The binder covers a patch of Pyrococcus furiosus ferredoxin made mostly of loops, together with a short helix and the edge of a strand. Hydrophobic side chains lie there among aspartates and accessible backbone groups.

Target sequence: AWKVSVDQDTCIGDAICASLCPDVFEMNDEGKAQPKVEVIEDEELYNCAKEAMEACPVSAITIEEA

Starting antibody Fv: VH: QVQLQQSGPRLVRPSQTLSLTCAISGDSISNIFSHWSWIRQSPSRGLEWLGRTFYTSKWLNDYAVSVKSRITVNPDTSRNQFTLQLNSVTPEDTALYYCARVNIIYYRFAFDYWGQGTLVTVSS VL: QSALTQPASVSGSPGQSITISCTGTSSDVRYMNIVSWYQQHPDKAPKVLLYDATKRPSGVSSRFSGSKSGNTASLTISGLQAEDQADYHCSSYDSSKRRVFGGGTKLTVL

Predicted structure:
Amino acid sequence: AWKVSVDQDTCIGDAICASLCPDVFEMNDEGKAQPKVEVIEDEELYNCAKEAMEACPVSAITIEEA
Amino acid sequence: QVQLQQSGPRLVRPSQTLSLTCAISGDSISNIFSHWSWIRQSPSRGLEWLGRTFYTSKWLNDYAVSVKSRITVNPDTSRNQFTLQLNSVTPEDTALYYCARVNIIYYRFAFDYWGQGTLVTVSS
Amino acid sequence: QSALTQPASVSGSPGQSITISCTGTSSDVRYMNIVSWYQQHPDKAPKVLLYDATKRPSGVSSRFSGSKSGNTASLTISGLQAEDQADYHCSSYDSSKRRVFGGGTKLTVL
């Protein structure tokens, strides 16, 4: 299982993670990405979340084993 | 081949609403990797991003602070196009208006395709 | 309030190299990693030349190259040609996390 978080102060609102991995990420009312789910159990969701994390230009996404 | 074709009136009176349309071919407006923007250009302010619409699991909008109270960018999925509405215009809104695409798979955050431009004059 | 600052104009002779700078005001230099550059001829829409500060889209001449250092990104045009006479714009995000463009640079080929 994996816990996903997005640093709200660092996020630039580029929407790349919500576009690459819409099952895990959404855009909040401040125009920044946030996780839709607290914990990921599905390996396919983990792989798309990791892809989004690696694509983030400011390294705002963190994925931790839980 | 992606093309963005703009249309709309070129003269708008002060206090009225500026409305422009950008028709898309070669891509879908609902493509989750594409974001659809309006940008304007004037001698005094150069290029100025106004706002965007894009689809993930829902339609989202993001607007520049300078126009946030007056702007709406709307998708039209049935016609594969998107519109700009800018309310309560003044002569300072006179500019050359462009629509443009970002596709995050190809060139990340760069605008890879632009419309032809529409010069909108706001004048009595 | 952050803006990208470009010189208003630059000039060069055919065959020379010229460099156009794009400097941000943010202490977070990571915004320079995603600078894009556009060429705009008179009465034409801008055309993308570089993305991610240094990468060229397909079909863009290798005479155009990019670099970044600290809070400055740079576009270099080598082997300057008459058709390079145009306006050049950089773009990224500012500290308010919104899309911004530099003021533009007019390149004159002498």

Every statement about binding here traces back to a predicted score for the interface, so structures and outcomes alike are computed, not measured. Numbering is sequential along each chain and follows no antibody scheme. Binder residues are marked heavy or light, and unmarked residues belong to the target. Each round is compared with the parent, the best design so far.

At the start, CDR-H1 and CDR-H2 cover the helix around target S19 and the strand at M27. CDR-H3 lies across D14, I16, L20 and P57, while the light chain meets the loops bearing I12 and V58.

Round 1 is heavy T56->N + heavy L60->F, both in CDR-H2. The threonine rests against target A18, and the leucine against M27. Predicted affinity rises, and the pair enters the parent. The asparagine hydrogen-bonds to S19 and touches M27, while the phenylalanine keeps M27 and extends to G31. Either the added polar contact or the broader ring could account for the gain, and this round cannot separate them.

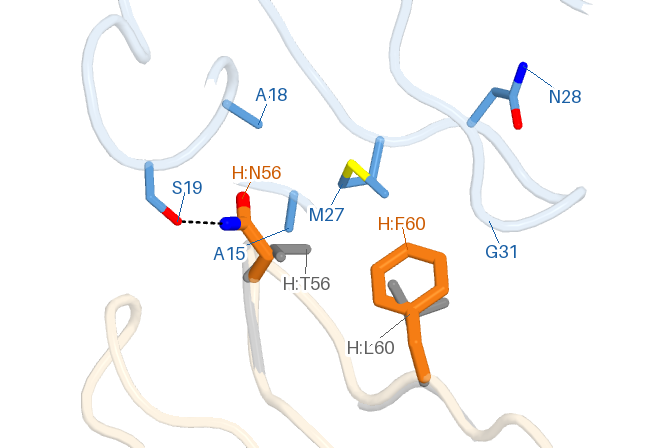
Heavy T56->N + heavy L60->F near target A18, S19, M27 and G31, with the old binder laid onto the new pose, old side chains gray, new ones orange and target residues blue. Only one of the repeated predictions is pictured each time, with dashes for its possible hydrogen bonds; the text counts only contacts that most of the models share.

Round 2 tries heavy K58->R in CDR-H2, where the lysine forms a salt bridge with target D29. The variant is slightly superior by the score and becomes the parent. Arginine keeps the bridge and also lies against D29, so its broad guanidinium group may fit the aspartate a little more closely.

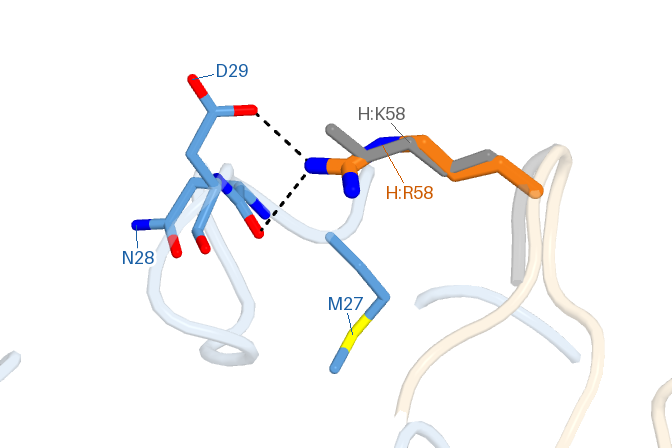
Heavy K58->R beside target M27, N28 and D29.

Round 3 moves to CDR-L3 with light K97->V. In the parent, this lysine hydrogen-bonds to the backbone of target D9 and runs along T10 and I12. The predicted effect is negative, so lysine stays. Valine finds no lasting contact and the pose shifts, with heavy I32 losing its hydrogen bond to S19 and heavy R52 moving from the backbone of G13 to that of D14. A short, nonpolar side chain probably cannot tether this loop.

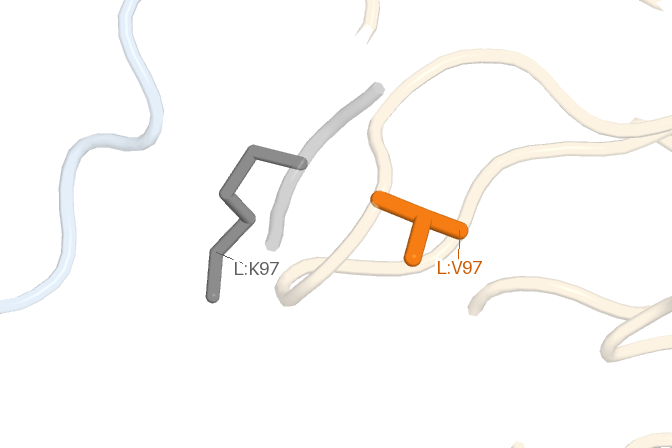
Light K97->V, with the old binder laid onto the new pose and no target residue near enough to draw.

In round 4 the swap is heavy F109->L, at a CDR-H3 position whose ring touches target D14 and P57. It is predicted to be helpful and is carried forward. Leucine holds both contacts and adds I16, and light Y31 settles against I12. The likely reason is shape: a smaller, branched hydrophobe may nest between I16 and P57 more easily than a flat ring.

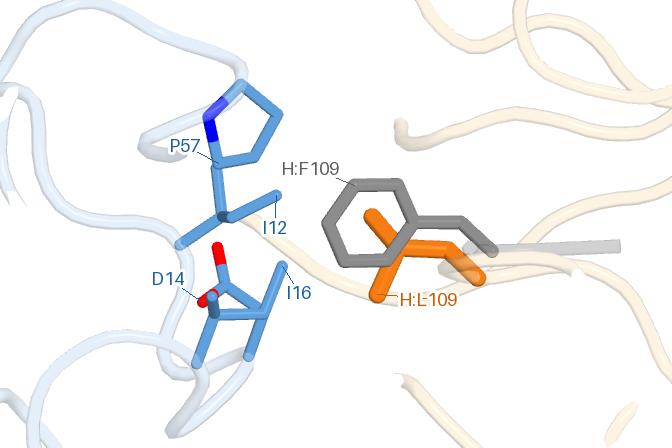
Heavy F109->L among target I12, D14, I16 and P57.

Round 5 combines heavy I104->E + light R30->M. The CDR-H3 isoleucine sits on target I16, and the CDR-L1 arginine touches V58 and hydrogen-bonds to its backbone. Predicted affinity is about level, and the parent is retained. Glutamate still reaches I16 but also presses its negative charge close to D14, and heavy L109 loses both of those residues. Methionine gives up the hydrogen bond and lies against T10 and V58. New contacts, including those of heavy F33 with I16 and L20, may offset the losses.

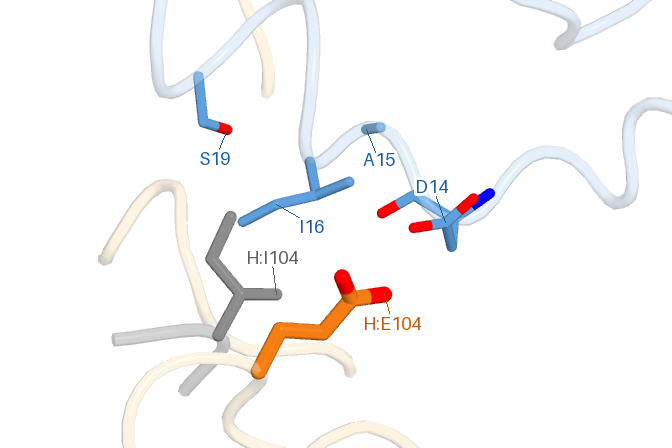
Heavy I104->E near target D14, A15, I16 and S19.

Round 6 tests light K97->G, replacing the side chain that spans target D9, T10 and I12. The result is inferior by the score and is set aside. Glycine only grazes I12, and the bond to D9 is gone. Heavy L109 also slips off D14 and I16, and light Y31 off I12, which suggests that the lysine helps seat the neighboring loops.

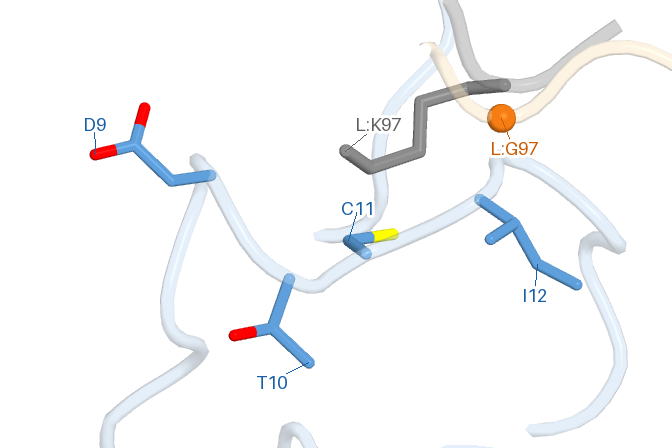
Light K97->G beside target D9, T10, C11 and I12.

Round 7 pairs heavy F60->W + heavy L109->N. The phenylalanine covers target M27, and the leucine contacts D14, I16 and P57. Predicted affinity falls sharply, and neither swap is kept. Tryptophan retains M27 and adds G31, whereas asparagine merely brushes I12, D14 and P57. The salt bridge from heavy R58 to D29 disappears too. A polar amide in a largely hydrophobic spot is a plausible cause, but the bulkier ring may also disturb CDR-H2, so neither swap can take the blame alone.

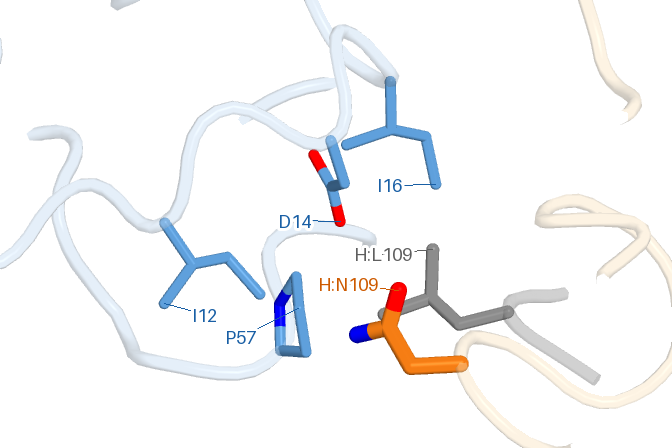
Heavy L109->N among target I12, D14, I16 and P57.

Round 8 makes heavy R58->K + heavy I105->L. The arginine pairs with target D29, and the CDR-H3 isoleucine just skims L20. Together the swaps are predicted to be harmless but bring no gain, so the parent stands. Lysine forms the same salt bridge, and leucine is equally peripheral. Either positive side chain seems able to serve D29, in keeping with the small margin in round 2.

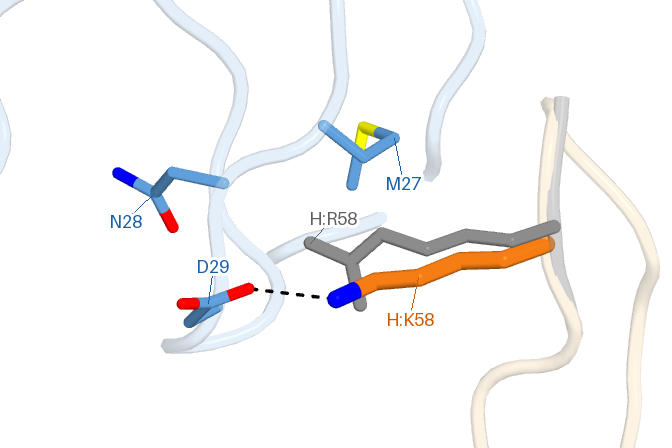
Heavy R58->K beside target M27, N28 and D29.

Round 9 takes heavy Y106->L, at a CDR-H3 tyrosine with no persistent target contact. The predicted effect is neutral, and the swap is not adopted. Leucine does not engage the target either, which probably explains the indifference, although heavy L109 loses touch with I16.

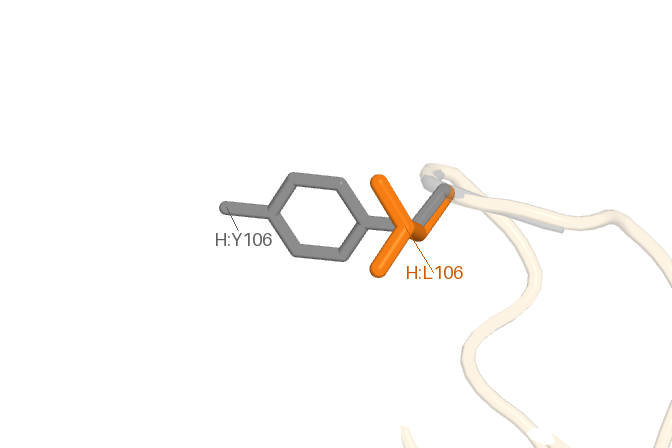
Heavy Y106->L, with no target residue near enough to draw.

Round 10 applies heavy I104->E alone, replacing the isoleucine that rests on target I16. Predicted affinity falls slightly, and isoleucine remains. As in round 5, glutamate contacts D14 and I16 while heavy L109 loses them, and here light R30 also loses its bond to the V58 backbone. Repulsion from D14 is a reasonable explanation, perhaps softened by the new contacts of heavy F33 with I16 and L20. The difference from round 5 is too small to make much of a case for light M30.

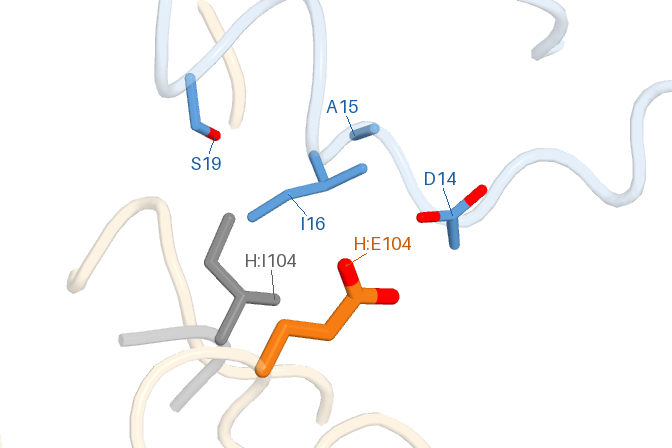
Heavy I104->E with target D14, A15, I16 and S19.

Round 11 is the reversal heavy N56->T. In the parent, the asparagine lies against target A18 and M27 and hydrogen-bonds to S19. The swap is predicted to be harmful and is dropped. Threonine touches A18 and S19 but lacks both the hydrogen bond and the M27 contact. Farther off, heavy R58 loses its salt bridge and heavy L109 loses P57. Because heavy F60 stays in place, this round shows that the asparagine contributes in its own right, probably by linking the helix to the strand.

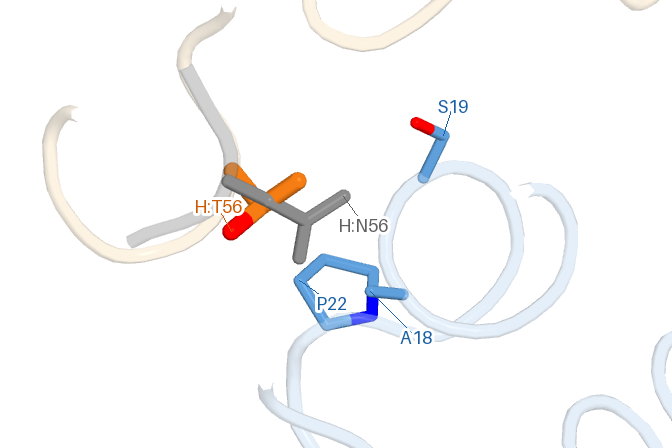
Heavy N56->T near target A18, S19 and P22, with the old binder laid onto the new pose.

Round 12 brings light K97->Y to the lysine that bonds to the target D9 backbone and touches T10 and I12. By the score the variant is inferior, leaving the parent as it is. Tyrosine preserves the backbone bond and rests on D9 and T10, but it misses I12, as light Y31 now does too. The hydrogen bond alone therefore seems insufficient. Lysine may be preferred because it reaches D9 and I12 together, or because its positive charge suits this acidic surface.

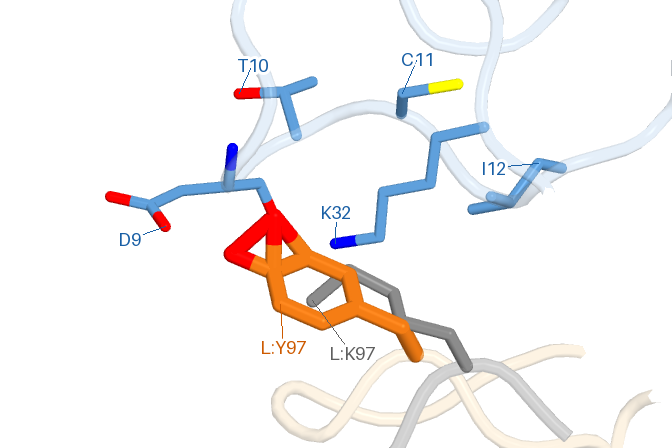
Light K97->Y near target D9, T10, C11, I12 and K32.

Round 13 examines heavy N56->V, again replacing the residue that meets target A18, S19 and M27. Predicted affinity falls, and asparagine is kept. Valine touches only A18, and heavy L109 again loses P57. Valine has no side-chain group that could bond to S19, and like threonine it branches close to the backbone, so both probably lack the reach and geometry of the amide.

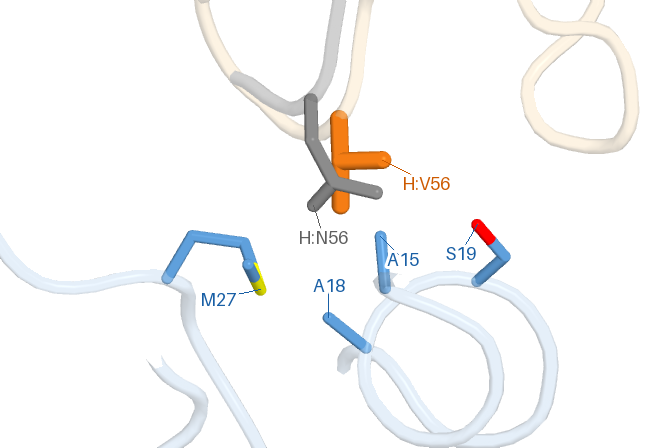
Heavy N56->V near target A15, A18, S19 and M27.

Round 14 introduces heavy I105->R, where the isoleucine makes only glancing contact with target L20. Predicted affinity is essentially unchanged, and the parent keeps its isoleucine. Arginine finds no stable partner on the target. Together with round 8, this suggests that the position lies at the margin of the interface.

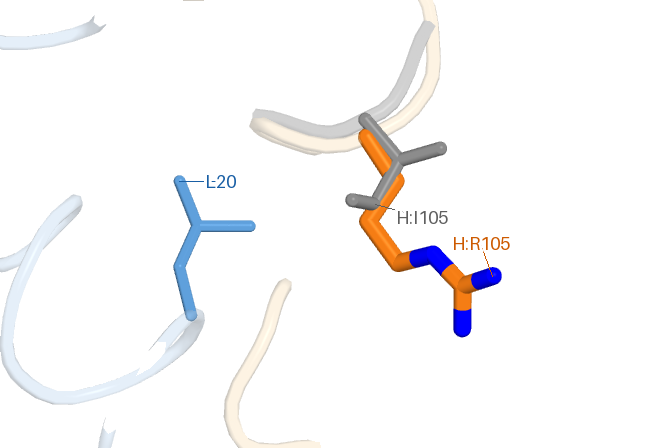
Heavy I105->R beside target L20.

The best design overall is the parent formed in round 4, carrying heavy T56->N + heavy K58->R + heavy L60->F + heavy F109->L with the light chain unchanged. It is far superior to the start by the score, and its interface is predicted with moderate confidence.

Final sequence: VH: QVQLQQSGPRLVRPSQTLSLTCAISGDSISNIFSHWSWIRQSPSRGLEWLGRTFYNSRWFNDYAVSVKSRITVNPDTSRNQFTLQLNSVTPEDTALYYCARVNIIYYRLAFDYWGQGTLVTVSS VL: QSALTQPASVSGSPGQSITISCTGTSSDVRYMNIVSWYQQHPDKAPKVLLYDATKRPSGVSSRFSGSKSGNTASLTISGLQAEDQADYHCSSYDSSKRRVFGGGTKLTVL

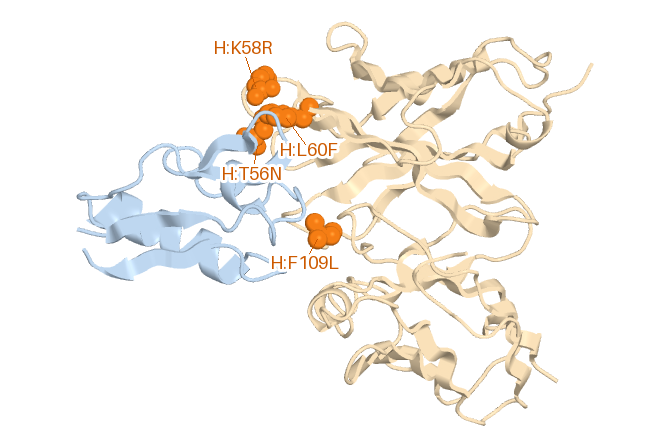
The whole final complex, with the target pale blue, the binder pale orange and the side chains that differ from the start as orange spheres.

Against this target, the predictions favor a compact hydrophobic center with polar anchors on either side. In the center they favor leucine over phenylalanine at heavy 109, against target D14, I16 and P57, with isoleucine at heavy 104 on I16. On one flank they favor asparagine at heavy 56, bonding to S19 while touching A18 and M27, and a positive residue at heavy 58 for D29, with at most a slight edge for arginine. Heavy F60 covers M27, though its own contribution is never isolated. On the other flank they favor the long, charged lysine at light 97, reaching the D9 backbone along T10 and I12.

The modelled interface also includes heavy I32 and heavy F33 at S19, heavy F54 on A15 and M27, and light Y31, light I34 and light Y93 across I12, P57 and V58. Heavy R52, heavy R108 and light R30 bond to the target backbone. None of these is swapped alone, so their preferences remain open, while the swaps tried at heavy 105 and heavy 106 make little predicted difference.

The predictions disfavor valine, glycine or tyrosine at light 97, threonine or valine at heavy 56 and, mildly, a negative charge at heavy 104 beside target D14. Most strongly, they disfavor a polar asparagine at heavy 109 combined with tryptophan at heavy 60.